# Mutating a minibinder against a flavin-nucleotide-binding protein

The target is a flavin-nucleotide-binding protein from an unclassified Microbacterium.

Target sequence: MTRSSAGPGASGAHAFQRLSPAECWRLLADPAIGRLAVTGADGKPDVFPLNVLAHDGALYARSAEGSKLSVIAEHPETAIEIDGEGDDHRWSVVARGTAARLETDVDAATDAEIEASGVLRLASVNSGGKPYVIRLRVVTISGRRIRIRDGGASGATPRTGPIINSERARPPRPIPHHPPPKA

Starting binder: SPRALLEELFSPDVVVNMKAAGVKTLKQFIEFAKDYLSFNGVDLEDVDVSEEELQKKFDEVMEKIKKL

Predicted starting complex, target first:
Amino acid sequence: MTRSSAGPGASGAHAFQRLSPAECWRLLADPAIGRLAVTGADGKPDVFPLNVLAHDGALYARSAEGSKLSVIAEHPETAIEIDGEGDDHRWSVVARGTAARLETDVDAATDAEIEASGVLRLASVNSGGKPYVIRLRVVTISGRRIRIRDGGASGATPRTGPIINSERARPPRPIPHHPPPKA
Amino acid sequence: SPRALLEELFSPDVVVNMKAAGVKTLKQFIEFAKDYLSFNGVDLEDVDVSEEELQKKFDEVMEKIKKL
Repeated sequence: MTRSSAGPGASGAHAFQRLSPAECWRLLADPAIGRLAVTGADGKPDVFPLNVLAHDGALYARSAEGSKLSVIAEHPETAIEIDGEGDDHRWSVVARGTAARLETDVDAATDAEIEASGVLRLASVNSGGKPYVIRLRVVTISGRRIRIRDGGASGATPRTGPIINSERARPPRPIPHHPPPKA
Repeated sequence: SPRALLEELFSPDVVVNMKAAGVKTLKQFIEFAKDYLSFNGVDLEDVDVSEEELQKKFDEVMEKIKKL
């Protein structure tokens, strides 16, 4: 693409697009692997991968690491990140809110909530004890979608514009994103 | 400010989350508002807001939810 760089378009086409909150919730319609952020007992950040599902504006996950997650009560404001892949893109969603560890067989209202969410049907409970459920009541949600194909979108304009002076397209150079593995 | 955070509940992005959470009553709105403020380090009881003002804000949010 050749274009005059002027004004707000100077940054060019970006590889990602922001998702609306409604689009974020639609992406969470199916269970997925997410990552819960916590403040650990030593005050340092930690991350726990969890199977996550959405129900009634909250995220629910099951954890075999229940004792390690008791610190949630001390720092309940946190986030869960979830990501996935579509046909030609990857997406990432961050849900932010208030986390709680829910225990089964303590109180009927909590048991009813856990049952209604469906979280126990999706997670294994072979840990040998009460299953622990993590609930994040979501107050904000944001996301982005990143095209995973080097496509014509950034090199093509939607309008038939002036013919650009382009010769044969240069082959793309490899984009370093990770160091190569040791050979 | 604390009152500015309370006004953020009217933003289109936050209204979608209240809809997703099934906010239908003043009590549910207040609980969501408490969570939103707490996530931002503010307790609702420290905000100078009356129950009448919260009712008005809830009514406005419910109108926005209807339009989604």

All structures and outcomes here are computed predictions, not experimental measurements.

## D13T and V14R

Q: In the starting binder, our first reference, helix 2 rests Asp13 against target Pro21, while Val14 grazes target Val139. Is binding lost with D13T and V14R?

A: Yes, predicted binding declines sharply. The variant has no reliable placement on the target, so contacts cannot explain the loss.

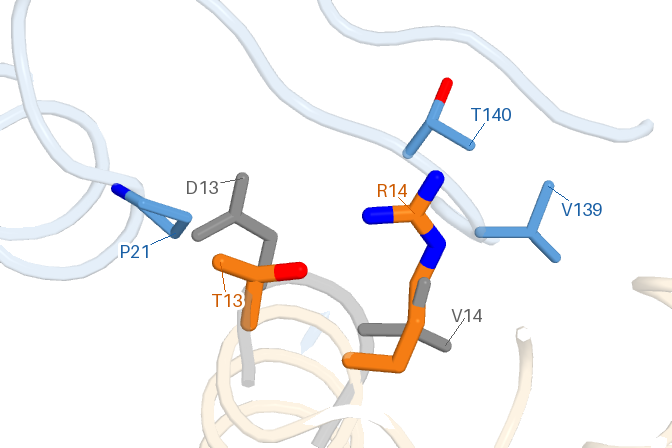
D13T and V14R near target Pro21, Val139 and Thr140, with old side chains gray, new ones orange and target residues blue. These views use one predicted model apiece and draw its polar contacts as dashes; only those that persist from model to model count as bonds in the text.

## A20M, Q28E and F39N

Q: Binder Ala20 touches target Trp25 and shares a backbone hydrogen bond with target Gly57. In helix 3, Gln28 has no lasting contact, while Phe39 covers target Glu77, Thr78, Arg96, Gly97 and Val139. How do A20M, Q28E and F39N affect affinity?

A: Predicted affinity increases, and this variant becomes the reference. Met20 keeps alanine's contacts, and Glu28 stays unengaged. Asn39 gives up target Thr78 and Arg96 but hydrogen-bonds to Thr98, while binder Val16 leaves target Ala22. An amide may suit this partly polar patch, and methionine may cover the tryptophan better, but neither effect is isolated.

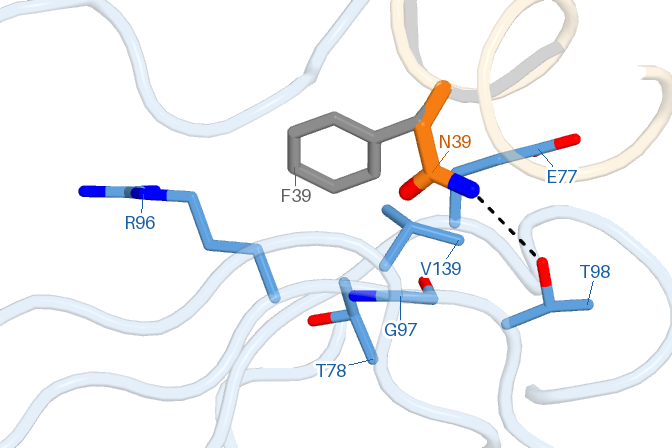
F39N near target Glu77, Gly97, Thr98 and Val139, with the old binder overlaid on the new pose.

## S1R and D13L

Q: Binder Ser1 has no steady partner, and Asp13 meets target Pro21. What is the expected outcome of S1R and D13L?

A: Probably much diminished binding. No dependable complex emerges. Leucine resembles aspartate in size, so the lost charge may matter, though S1R could also contribute.

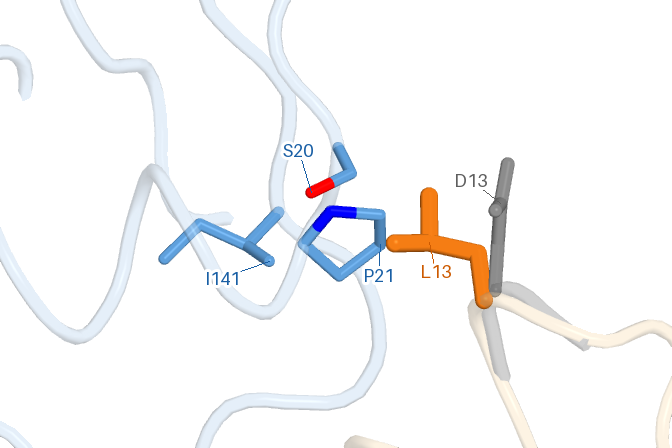
D13L overlaid on the earlier pose, near target Ser20, Pro21 and Ile141.

## M20A, N39F and L44M

Q: Binder Met20 lies on target Trp25, Asn39 hydrogen-bonds to target Thr98, and loop residue Leu44 has no steady contact. Which way does affinity move with M20A, N39F and L44M?

A: Downward, in the prediction. Ala20, Phe39 and Val16 recover their starting contacts, the bond to target Thr98 disappears, and binder Tyr36 leaves target Thr140. Since Glu28 remains, the earlier gain probably owes something to Met20, Asn39 or both, although L44M clouds the comparison.

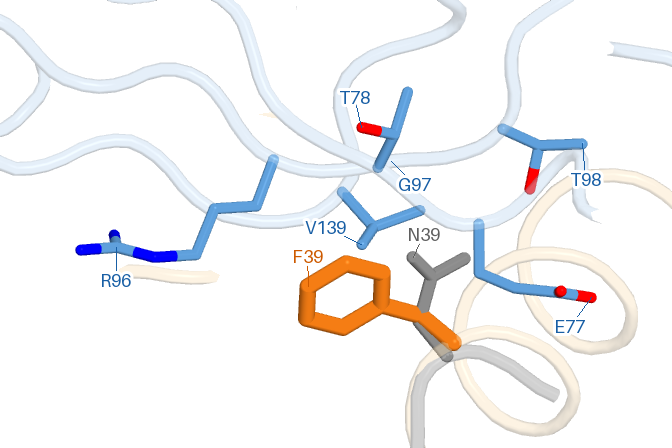
N39F among target Glu77, Thr78, Arg96, Gly97, Thr98 and Val139.

## S1A, L5P and F32Y

Q: Binder Ser1 and Leu5 lack steady target contacts, while Phe32 presses against target Val139. How does the S1A, L5P and F32Y variant compare with the reference?

A: It falls far short in predicted affinity. Tyr32 keeps the packing and adds hydrogen bonds to the backbone of target Val138 and Val139, so the contacts do not explain the drop. Proline may disrupt binder helix 1, or burying the hydroxyl may be costly.

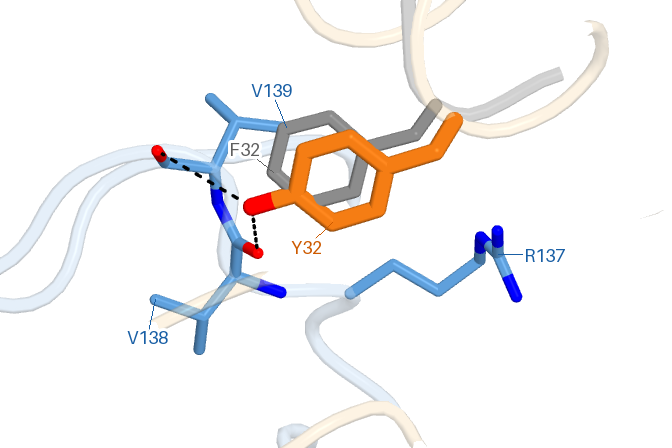
F32Y beside target Arg137, Val138 and Val139.

## Y36R and S38D

Q: Binder Tyr36 lies across target Val139 and Thr140, and Ser38 hydrogen-bonds to target Glu77. Is binding lost with Y36R and S38D?

A: Yes, predicted binding declines steeply, leaving no trustworthy pose. Arginine may replace the ring's packing poorly, and aspartate may repel the target's glutamate.

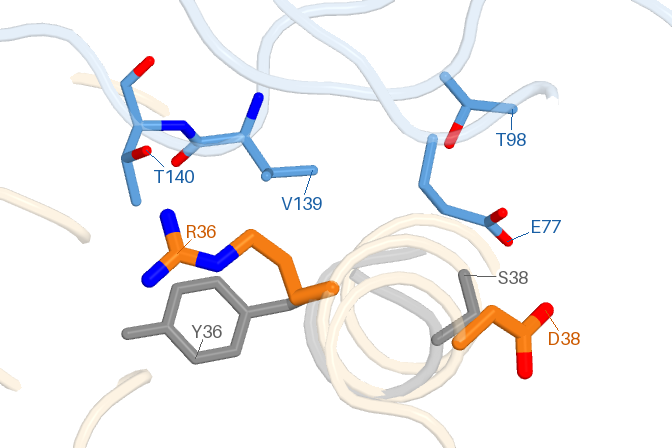
Y36R and S38D overlaid on the earlier pose, near target Glu77, Thr98, Val139 and Thr140.

## D13Q and F32L

Q: Binder Asp13 and Phe32 touch target Pro21 and Val139, respectively. What do D13Q and F32L do to affinity?

A: Computed affinity decreases greatly, and the binder's placement is uncertain. Losing either the charge or the aromatic ring could be responsible.

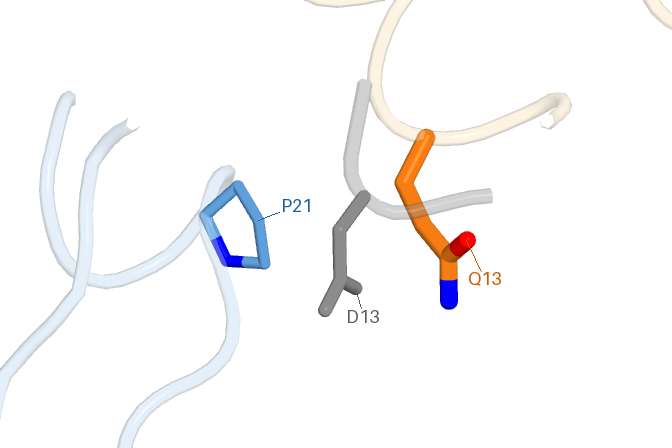
D13Q overlaid on the earlier pose, beside target Pro21.

## L5Y and F32L

Q: Binder Leu5 has no regular target partner, whereas Phe32 meets target Val139. What should we expect from L5Y and F32L?

A: Probably greatly diminished binding, with no convincing complex. Both variants containing F32L fare badly, suggesting that leucine cannot fill the ring's space, though it is never tested alone.

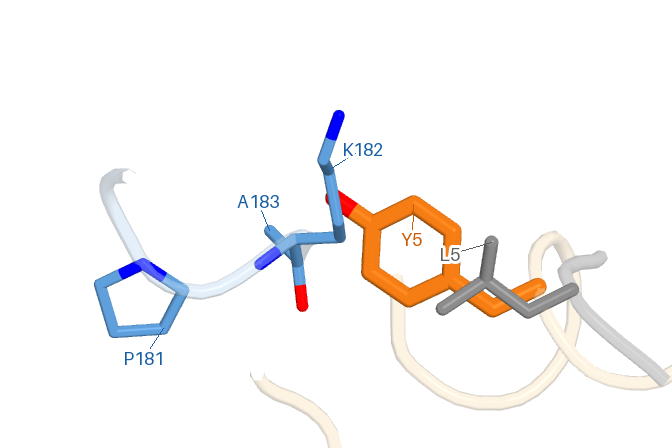
L5Y overlaid on the earlier pose, near target Pro181, Lys182 and Ala183.

## L5M and N17A

Q: Binder Asn17 hydrogen-bonds to target Trp25 and the backbone of target Val139, while Leu5 is unengaged. Where does affinity go with L5M and N17A?

A: Far downward in the model, with no settled pose. Alanine's side chain cannot form those bonds, which seems a likelier cause than the conservative L5M.

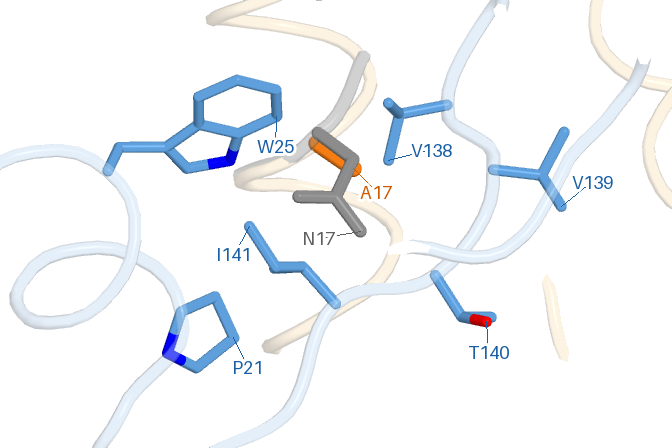
N17A overlaid on the earlier pose, near target Pro21, Trp25 and Val139.

## M20P and S38K

Q: Binder Met20 contacts target Trp25 and Gly57, and Ser38 bonds to target Glu77. How does the M20P and S38K variant measure up?

A: Its predicted binding falls well below the reference's, and its placement is unreliable. Proline may distort helix 2 where its backbone meets the target.

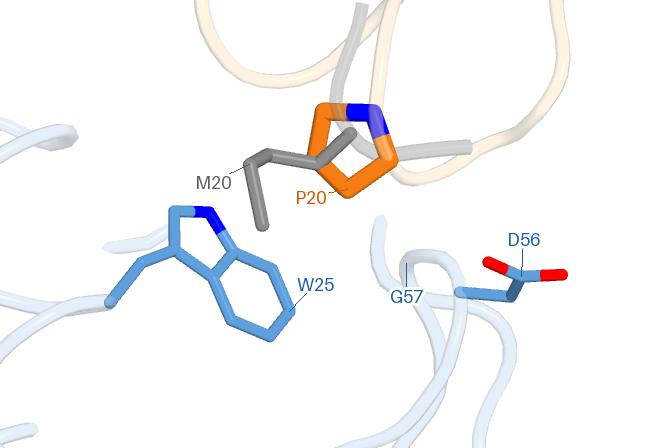
M20P beside target Trp25, Asp56 and Gly57.

## L5I, D35E and Y36N

Q: Binder Asp35 forms a salt bridge with target Arg137, Tyr36 covers target Val139 and Thr140, and Leu5 has no steady contact. Is binding lost with L5I, D35E and Y36N?

A: Yes, modelled binding declines severely, without a credible pose. Two of the mutations are conservative, so losing the tyrosine ring is the main suspect.

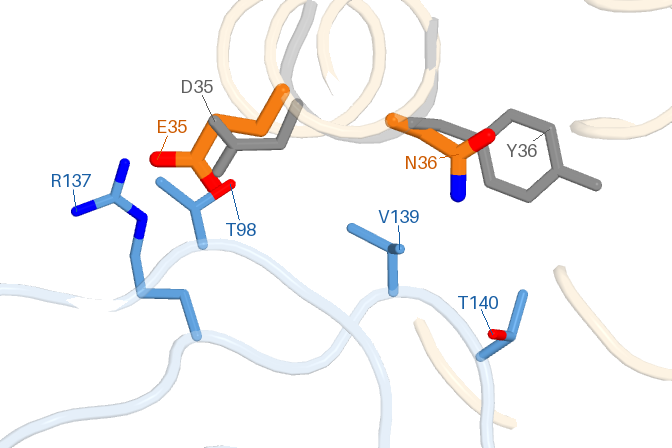
D35E and Y36N overlaid on the earlier pose, near target Thr98, Arg137, Val139 and Thr140.

## V16L and A21P

Q: Binder Val16 leans on target Pro21, and binder Ala21 brushes target Asp56 and Gly57. What effect do V16L and A21P have?

A: Predicted affinity decreases sharply, and no clear arrangement emerges. Leucine may crowd the interface, or the new proline may bend helix 2.

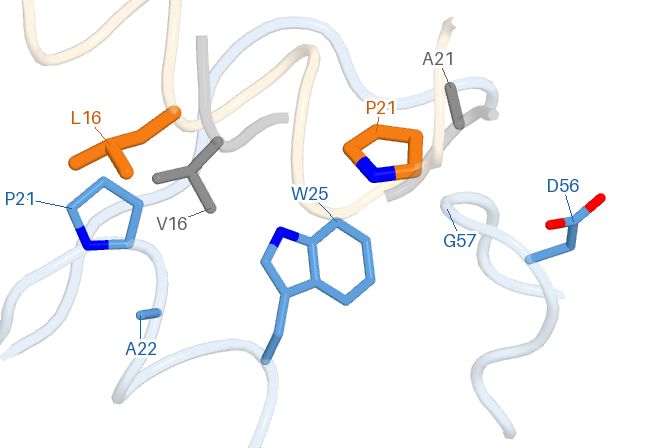
V16L and A21P near target Pro21, Ala22, Trp25, Asp56 and Gly57.

## P12E, D35S and S38A

Q: Binder Pro12, in helix 2, has no lasting contact. Asp35 pairs with target Arg137, and Ser38 with target Glu77. What is the expected outcome of P12E, D35S and S38A?

A: Probably improved binding, and all three mutations enter the reference. Ser35 trades the salt bridge for a hydrogen bond to target Thr98, Ala38 rests against target Glu77, and Glu12 stays unengaged. Binder Asn39 gains a bond to the backbone of target Gly97. Smaller side chains may let helix 3 seat better, though no single mutation can be credited.

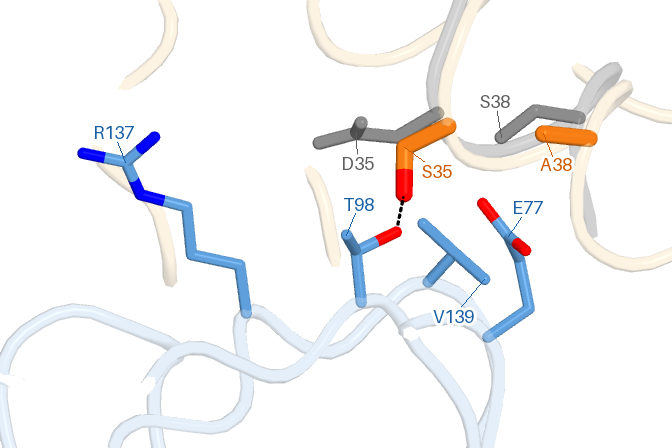
D35S and S38A near target Glu77, Thr98, Arg137 and Val139.

## A21G and K57M

Q: Binder Ala21 skims the target's Asp56 and Gly57 loop, while binder Lys57, in helix 4, has no steady contact. Which way does affinity move with A21G and K57M?

A: Upward, by prediction, making this the new reference. Binder Gly21 still only skims the loop and Met57 finds no partner, so contacts leave the gain unexplained.

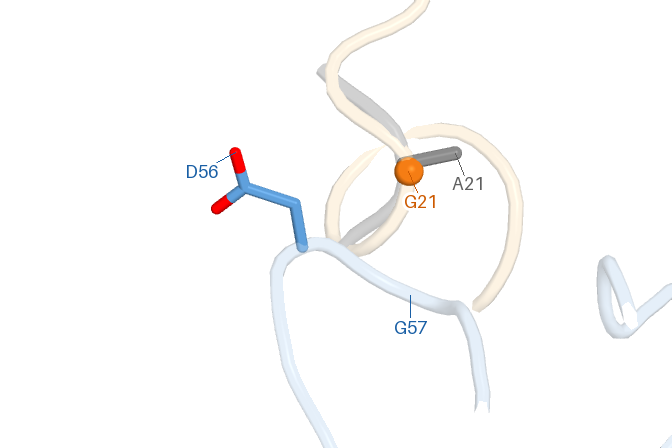
A21G beside target Asp56 and Gly57.

## F32M, Y36E and A38H

Q: Binder Phe32 and Tyr36 share target Val139, Tyr36 also reaches target Thr140, and Ala38 touches target Glu77. How does the F32M, Y36E and A38H variant compare?

A: It falls far short of the reference in computed affinity, with no reliable pose. Removing both rings and placing a charge by the valine plausibly spoils hydrophobic packing.

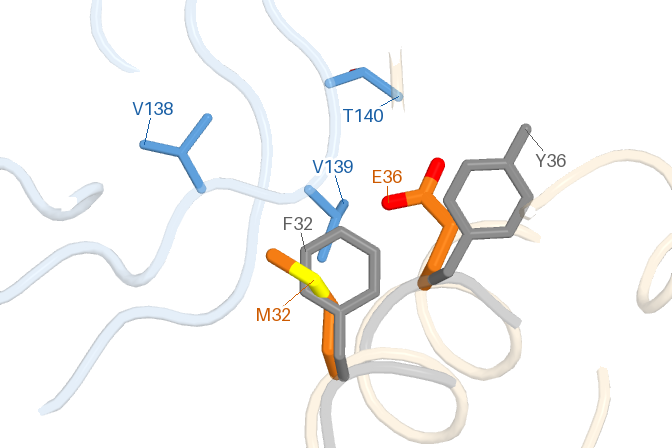
Y36E and F32M overlaid on the earlier pose, near target Val138, Val139 and Thr140.

## V16Q, A38K and N39F

Q: Binder Val16 touches target Pro21, Ala38 meets target Glu77, and Asn39 bonds to the backbone of target Gly97. Is binding lost with V16Q, A38K and N39F?

A: Yes, predicted binding declines greatly, and the complex is uncertain. Phenylalanine lacks asparagine's hydrogen-bonding amide, while glutamine and lysine may be too long for their sites.

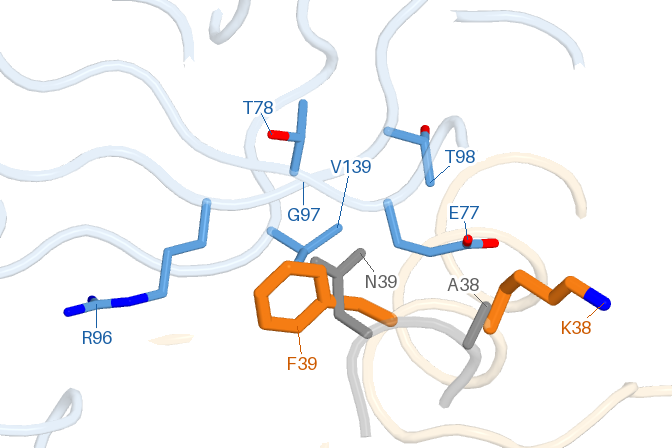
N39F and A38K near target Glu77, Gly97, Thr98 and Val139.

## N17V, M20K and Y36M

Q: Binder Asn17 links target Trp25 and Val139, Met20 contacts target Trp25 and Gly57, and Tyr36 covers target Val139 and Thr140. How do N17V, M20K and Y36M affect affinity?

A: Modelled affinity decreases steeply, with no dependable placement. Losing hydrogen bonds and aromatic packing together may weaken the hold of both helices.

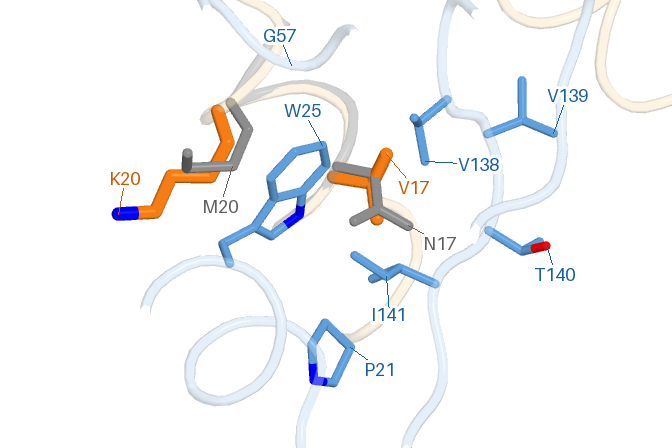
N17V and M20K overlaid on the earlier pose, near target Trp25, Gly57 and Val139.

## V16E and M20N

Q: Binder Val16 and Met20 sit against target Pro21 and Trp25, respectively. What outcome is expected from V16E and M20N?

A: Probably much weaker binding, without a well-defined pose. Polar side chains likely make poor partners for these two rings.

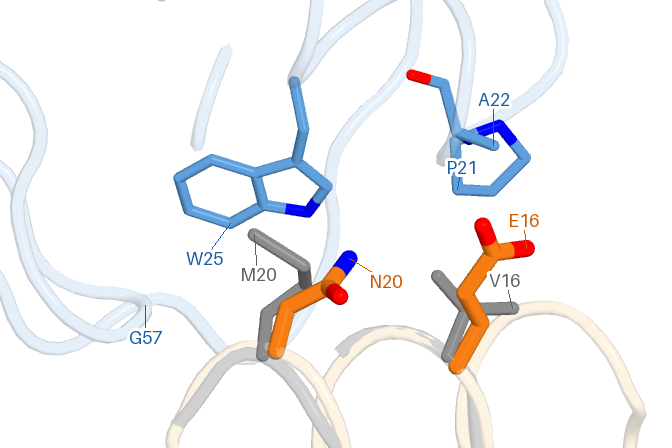
M20N and V16E near target Pro21, Ala22, Trp25 and Gly57.

## The resulting design

The best design is the A21G and K57M variant, which also carries P12E, A20M, Q28E, D35S, S38A and F39N. It is predicted to bind far better than the starting binder, with a confidently modelled interface.

Final sequence: SPRALLEELFSEDVVVNMKMGGVKTLKEFIEFAKSYLANNGVDLEDVDVSEEELQKMFDEVMEKIKKL

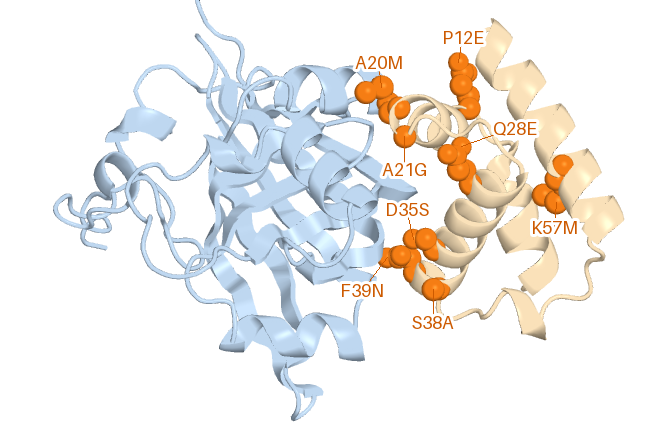
The final complex, with the target pale blue, the binder pale orange and side chains that differ from the start as orange spheres.

## What this target wants

Binder helices 2 and 3 carry the interface. Because mutations always come in groups, the preferences at individual positions are inferences.

On helix 2, the predictions favor Asp13 and a compact, nonpolar Val16 against target Pro21. They also favor an amide, Asn17, bridging target Trp25 and the Val139 backbone, and a nonpolar Met20 on that tryptophan, its backbone bonded to target Gly57.

On helix 3, they favor aromatic Phe32 and Tyr36 around target Val139, alongside smaller residues: Ser35 bonding to target Thr98, Ala38 against target Glu77, and Asn39 bonding to the backbone of target Gly97.

The predictions disfavor variants that introduce helical prolines, replace Asp13, Asn17 or either aromatic residue, make positions 16 or 20 polar, or put bulk or charge at position 38.